# A nanobody against a Sphingobium copper-binding protein

The starting design is a nanobody that meets its target, a copper-binding protein from Sphingobium, with all three CDRs and part of its framework. The structures and binding effects described here are model predictions, and experiments might show otherwise.

Target sequence: MSGDMKGMPGMTGMDKKAPAAKTGHGVGVITAIDPQTAKLTIQHGPMPAVGWPAMTMAFKANPPTLLRGLQVGQRIGFDVMTHGMAAEITAVRPQ

Starting nanobody: QVQLAESGGGLVQAGGSLRLSCAASGRSFRILAMGWFRQAPGKERDFVAGINVMEGEIYYADSVKGRFTITRDNYKNTLYLQMDSLKPEDTAVYYCKGLFMKKTTGEASFVWGQGTLVTVSS

Here is the predicted structure of the unmutated complex.
């Protein structure tokens, strides 16, 4: 019941009829930043709550203002929200 | 580097069944997730079903629960969608999508297939 997709912030661009949202937490090093697409590429450790191994992957940040003050090489903690096969960064923290 | 190839689409009468296949090919990759989407004319591409390979979790859109079954052959790197009790509203181009990691670099990305047309006549 909790985690219903209706009315959830940060769901922009998600497919209609996607399954319930999941949240994951990760730590990693920024390897690229693309402000034009609001994407952050992170070499991160495992994120078991969303079923991801350690990997390097690009994530869209929502809102894009989460990219402010970030630099390539910086170690961060971050949160993602996933819907089926889609994922977005919803929070970033210095580590 | 990884390519997805869908097959198994076609014309079927309402109440009928089809089985879609999606074969993943390429060098030195690990499958993290795979799923099916569909796009009816004039509509957005909608999620149908998916599997998270690491956890073994399977997801279905509410509109297909109980009628569609997603399975995977680990040996063949092939995803299947068994579609039973088909309805005219299931008419769409069905796309395979996967999340793949290069074994050599740990870099991961999404890949789409080309799509396969399913037409359900009344």
């Amino acid at each position: 019941m909790s985690g219903d997709m209706k009315g959830m912030p940060g769901m922009t661009g998600m497919d209609k009829k996607a399954p319930a949202a999941k949240t994951g937490h990760g730590v990693g090093v920024i390897t690229a930043i693309d402000p034009q697409t609001a994407k952050l590429t992170i070499q991160h450790g495992p994120m078991p709550a969303v079923g991801w191994p350690a990997m390097t992957m690009a994530f869209k940040a929502n809102p894009p203002t989460l990219l402010r003050g970030l630099q390539v090489g910086q170690r961060i903690g971050f949160d993602v929200m996933t819907h089926g096969m889609a994922a977005e960064i919803t929070a970033v923290r210095p580590q | 580097q990884v390519q997805l190839a869908e097959s198994g689409g076609g014309l079927v009468q309402a109440g009928g069944s089809l089985r879609l296949s999606c074969a993943a090919s390429g060098r030195s990759f690990r499958i993290l997730a795979m799923g099916w989407f569909r796009q009816a004319p004039g509509k957005e591409r909608d999620f149908v079903a998916g599997i998270n390979v690491m956890e073994g979790e399977i997801y279905y859109a509410d509109s297909v629960k109980g009628r569609f079954t997603i399975t995977r052959d680990n040996y063949k790197n092939t995803l299947y969608l068994q579609m039973d009790s088909l309805k005219p509203e299931d008419t769409a181009v069905y796309y395979c999508k996967g999340l793949f990691m290069k074994k050599t670099t740990g870099e991961a990305s999404f890949v789409w297939g080309q799509g396969t047309l399913v037409t359900v006549s009344s």

Numbering runs sequentially along each chain, without an antibody scheme. CDR3 lies along a target strand, where binder G106 and A108 form backbone hydrogen bonds with target T56. Binder L99, A108 and F110 cover target M57, while A33, F37, K97 and F110 surround target M85. CDR2 meets the target loop from V50 to P53, and binder E55 and E57 form salt bridges with target K22.

Each candidate is made from the reference, the best design so far, and compared with it.

## G35N and E57L

With G35N and E57L, the candidate scores far below the starting design. Binder G35 had only grazed target M85, whereas E57 paired with target K22. Leucine cannot keep that salt bridge, but the candidate has no reliable pose, and either mutation could be responsible.

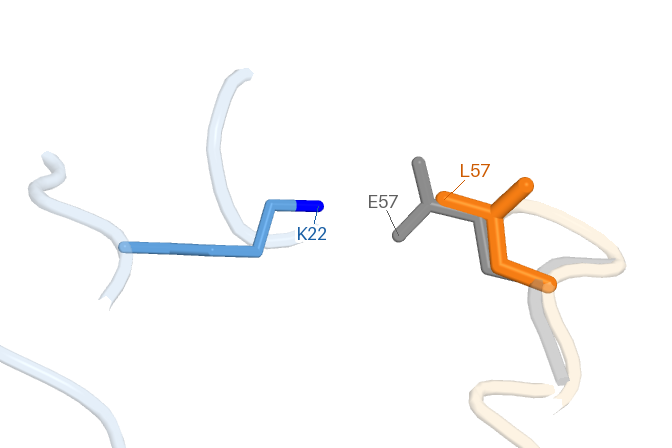
E57L beside target K22, overlaid on the earlier pose, with the old side chain gray, the new one orange and the target blue. In every panel, a dashed line is a polar contact in that particular model; the text follows the consensus of the predictions, so the two can differ.

## E55D and L99Y

The pair E55D and L99Y brings a large predicted loss. In the reference, binder E55 reaches target K22 and G51, and L99 rests against target M57. Aspartate may fall short or tyrosine may crowd the interface, though the new pose is too uncertain to tell.

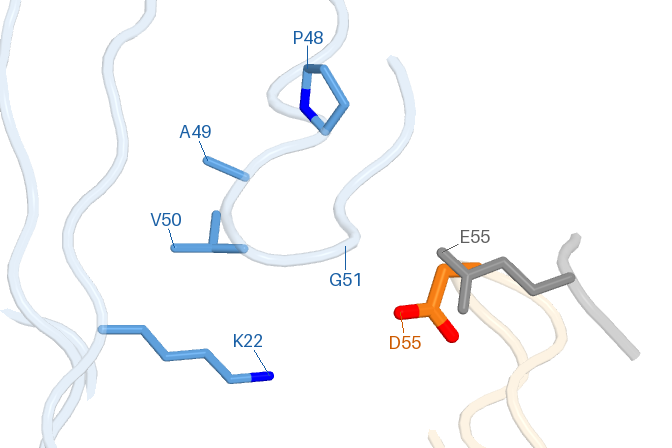
E55D with target K22 and P48 through G51.

## M34E and E55L

Carrying M34E and E55L, the nanobody is predicted to bind far better. Binder position 55 gives up its salt bridge to target K22 and its hydrogen bond to the G51 backbone, and the leucine lies against target K22, V50 and G51. Lysine's hydrocarbon stem and the nearby valine plausibly suit a nonpolar partner, which costs less to take out of water.

Binder position 34 only brushes target M85 before and after, so the contacts point toward E55L without isolating it. Both mutations enter the reference.

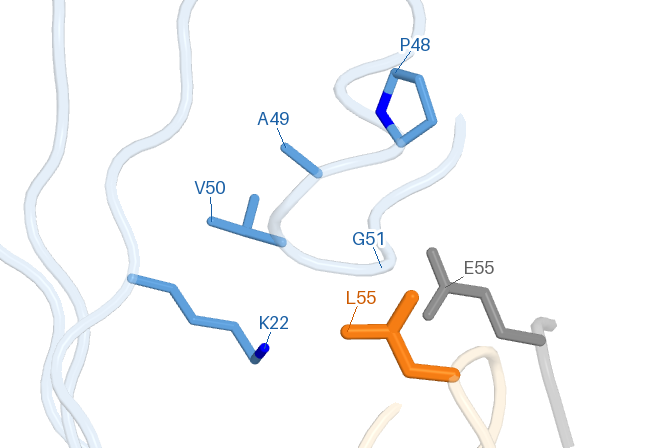
E55L with target K22 and P48 through G51.

## L99G and F110G

The predicted effect of L99G and F110G is strongly negative. Binder L99 had covered target W52 and M57, and F110 target M57 and M85. Removing both side chains probably strips away the hydrophobic face of CDR3, and no dependable pose remains.

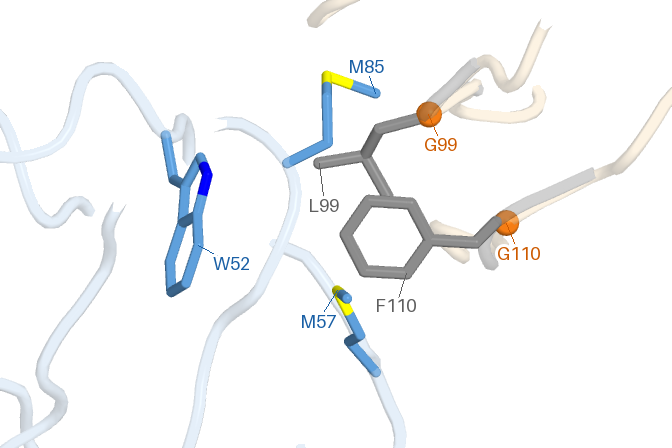
L99G and F110G overlaid on the earlier pose, near target W52, M57 and M85.

## L32F, K97R and A108I

Together, L32F, K97R and A108I are expected to make a much weaker binder. The original residues meet target P53, M85 and the M55 to M57 strand, respectively. Each replacement is larger, so crowding is a reasonable guess, but the complex cannot be modelled with confidence.

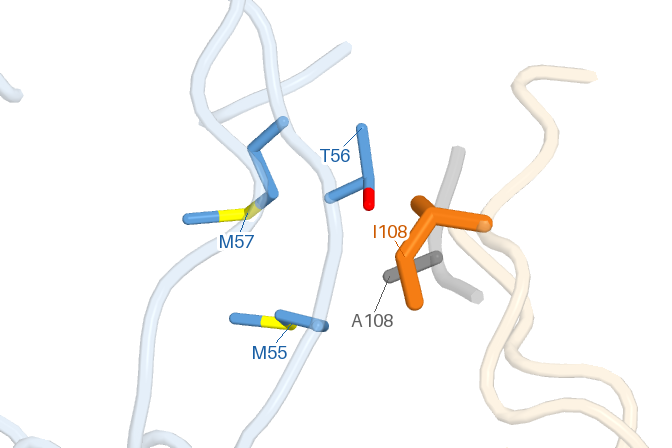
A108I beside target M55, T56 and M57.

## N52S and I58W

N52S with I58W leaves predicted binding about level, and the reference stays. Binder N52 loses its hydrogen bond to the target V50 backbone, and position 58 loses a faint contact with target K16 and K17. Neither new residue holds a steady contact, which suggests that this hydrogen bond is dispensable.

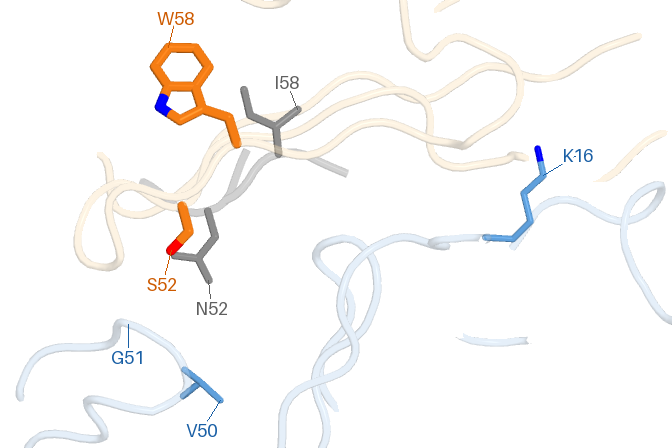
I58W and N52S with target K16, V50 and G51.

## L32R and G106I

The candidate with L32R and G106I scores far below the reference. Binder L32 had leaned on target P53, and G106 had paired with the target T56 backbone. A charge may suit the proline poorly, and a branched residue may disturb the pairing, but there is no trustworthy pose to check either idea.

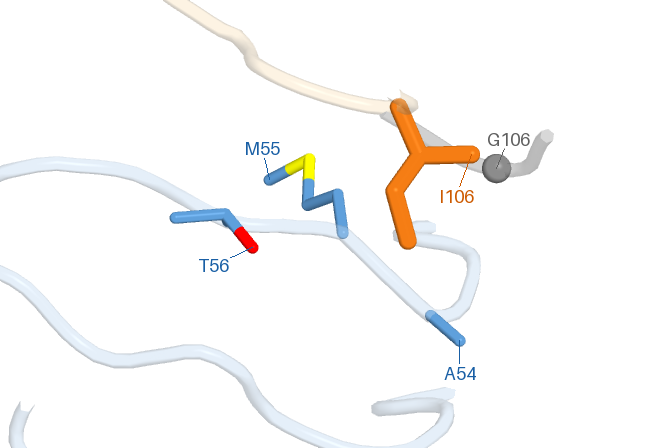
G106I beside target A54, M55 and T56.

## G35F and N52L

Combining G35F and N52L gives a large predicted loss. Binder F35 presses against target G84 and M85, while L52 lacks the hydrogen bond to target V50. The nanobody shifts, so that its Y59 gains a hydrogen bond to target K22 and its F47 leaves target G84. Since losing the V50 bond was tolerated earlier, added bulk seems the likelier cause.

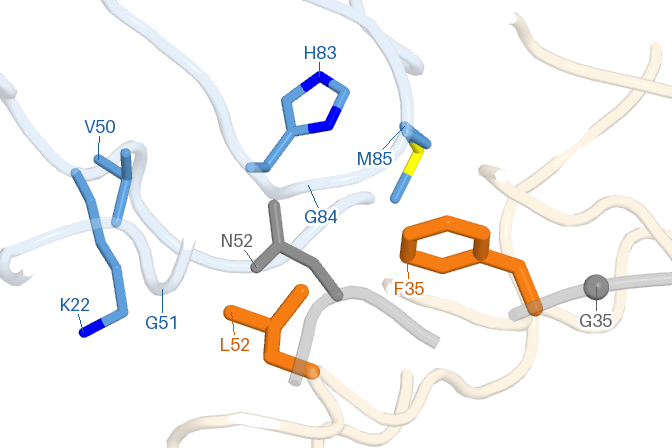
N52L and G35F with target K22, V50, G51, G84 and M85.

## M54I and F110Y

With M54I and F110Y, predicted binding is essentially unchanged, and neither is kept. Binder I54 retains target G51 but loses W52. Binder Y110 still covers target M57 and M85 and adds a hydrogen bond to the M85 backbone, as binder K97 loses its own. Binder M101 also picks up target M55. These gains and losses may simply cancel.

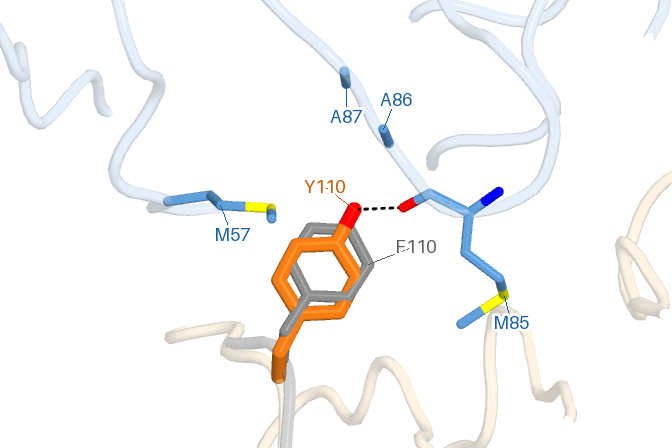
F110Y with target M57 and M85 through A87.

## R30W, M101F and A108L

R30W, M101F and A108L yield a candidate predicted to bind far worse. Binder M101 had contacted target P53, which R30 only skimmed, and A108 sat against the target strand. No pose is convincing. As with A108I, enlarging the alanine accompanies a large loss, hinting at limited room, although neither mutation comes alone.

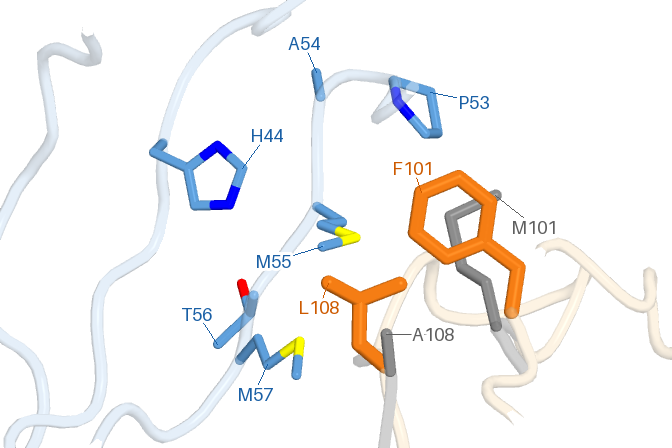
M101F and A108L overlaid on the earlier pose, with target H44 and P53 through M57.

## E34M, Y59L and L99I

For E34M, Y59L and L99I, the predicted effect is negative. Binder Y59 had lain against target P19 and K22, whereas leucine just reaches target G84. Binder I99 keeps target M57 but trades W52 for M85, and position 34 stays marginal. The lost packing at 59 or 99 could account for the result.

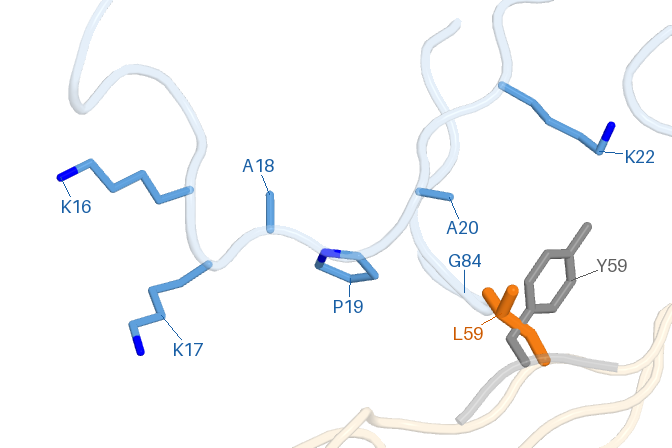
Y59L with target K16 through A20, K22 and G84.

## G35N, M54Q and Y59D

A nanobody with G35N, M54Q and Y59D is expected to be a weaker binder. Its N35 gains a hydrogen bond to the target G84 backbone and contacts M85, but Q54 loses target W52 and D59 loses target K22.

The pose moves, bringing binder R30 onto target P53 and M101 onto target M55. Meanwhile, target M85 loses its packing with binder F37 and its hydrogen bond from K97. The new contacts apparently fail to repay those lost.

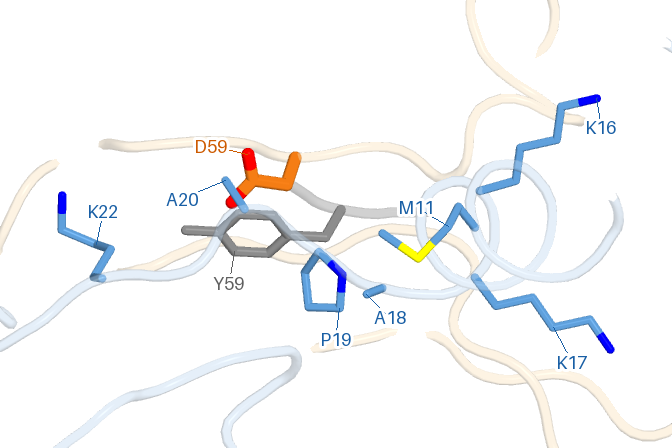
Y59D with target M11, K16 through A20 and K22.

## R30S and F110G

R30S with F110G scores below the reference. Neither new residue keeps a steady contact, and the nanobody moves, breaking its F47 contact with target G84 and its K97 hydrogen bond to target M85. Binder R30 was peripheral, so losing the ring over target M57 and M85 is the more probable cause.

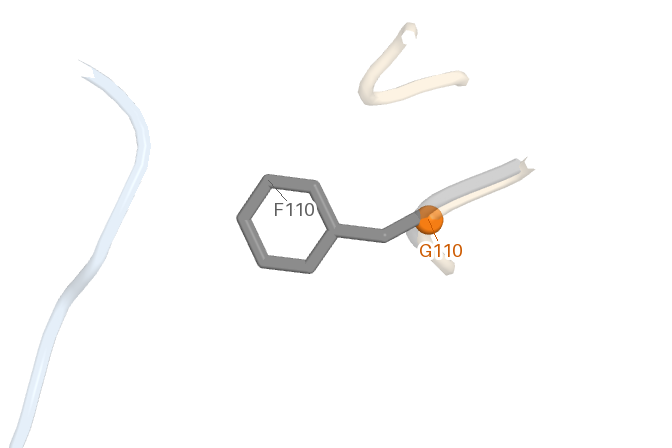
F110G, with the old binder overlaid on the new pose and no target residue near enough to draw.

## A33E, M54R and M101L

A33E, M54R and M101L produce a predicted gain. Binder A33 had only light contact with target M85, whereas glutamate forms a hydrogen bond to target W52, presumably at the indole NH. Binder R54 keeps target G51 but loses W52, and L101 only grazes target P53 and M55.

The new hydrogen bond is the most visible explanation, though its share cannot be separated. All three mutations are carried into the reference.

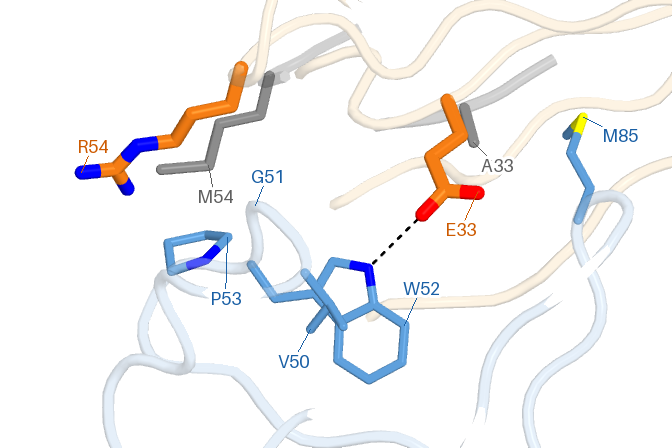
M54R and A33E with target V50 through P53 and M85.

## Y59K, L99F and F110V

The candidate bearing Y59K, L99F and F110V is predicted to bind worse. Binder K59 keeps target P19 but puts a positive charge near target K22. Binder F99 adds target M55 to its contacts, while V110 loses target M85 and scarcely reaches M57. Repulsion and the missing ring at 110 may outweigh any benefit at 99.

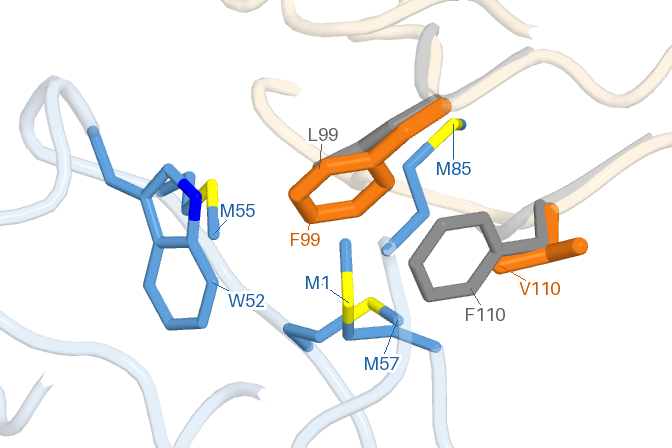
L99F and F110V with target W52, M55, M57 and M85.

## E33W and E34V

E33W and E34V have a strongly negative predicted effect. Binder W33 replaces the hydrogen bond to target W52 with packing against W52 and M85, while position 34 remains marginal. The pose changes, and binder Y59 leaves target K22 as K97 loses its bond to target M85. The bulky indole may be levering the surfaces out of register.

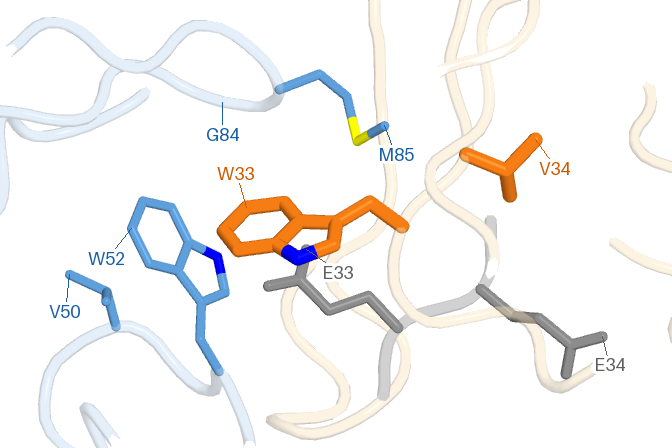
E33W and E34V with target V50, W52, G84 and M85.

## Y59Q and L99V

Pairing Y59Q with L99V brings a predicted loss. Binder Q59 keeps target P19 and gains a hydrogen bond to the target A20 backbone, but leaves K22. The shorter V99 holds target M57 without W52, and in the altered pose binder F110 loses target M85. Here too, a new hydrogen bond seems a poor exchange for packing.

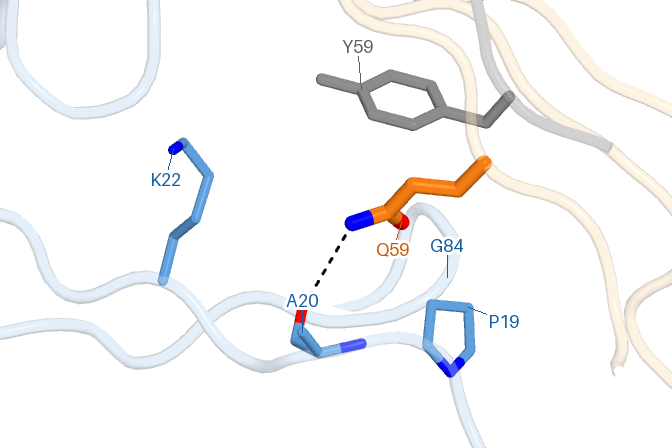
Y59Q with target P19, A20, K22 and G84.

## The design with A33E, M34E, M54R, E55L and M101L

The best design carries these five mutations. It is predicted to bind far better than the start, with a confidently modelled interface.

Final sequence: QVQLAESGGGLVQAGGSLRLSCAASGRSFRILEEGWFRQAPGKERDFVAGINVRLGEIYYADSVKGRFTITRDNYKNTLYLQMDSLKPEDTAVYYCKGLFLKKTTGEASFVWGQGTLVTVSS

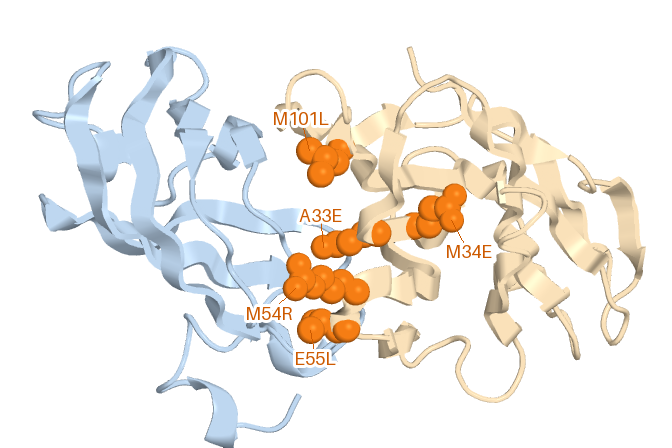
The final complex, with the target pale blue, the binder pale orange and side chains that differ from the start as orange spheres.

## What this target wants

Because the mutations come in groups, preferences at single positions are inferences. The predictions favor hydrophobic cover over target W52, M57 and M85, supplied by binder L99, F37 and an aromatic ring at 110, either phenylalanine or tyrosine. They also favor small residues at binder 106 and 108, where the backbone pairs with target T56, and a hydrogen bond to the target M85 backbone, as from K97.

Around target K22 and P19, the favored binder combines leucine at 55, glutamate at 57 and tyrosine at 59. Glutamate at binder 33 offers an acceptor to target W52. Binder E34 is retained, though its contacts explain no benefit, and positions 54 and 101 appear more tolerant.

The predictions argue against tryptophan at binder 33, larger residues at 32, 35, 106 or 108, removing the rings at 59 or 110, and shortening L99. They give little reason to add a hydrogen bond at the cost of shifting the pose and losing established packing.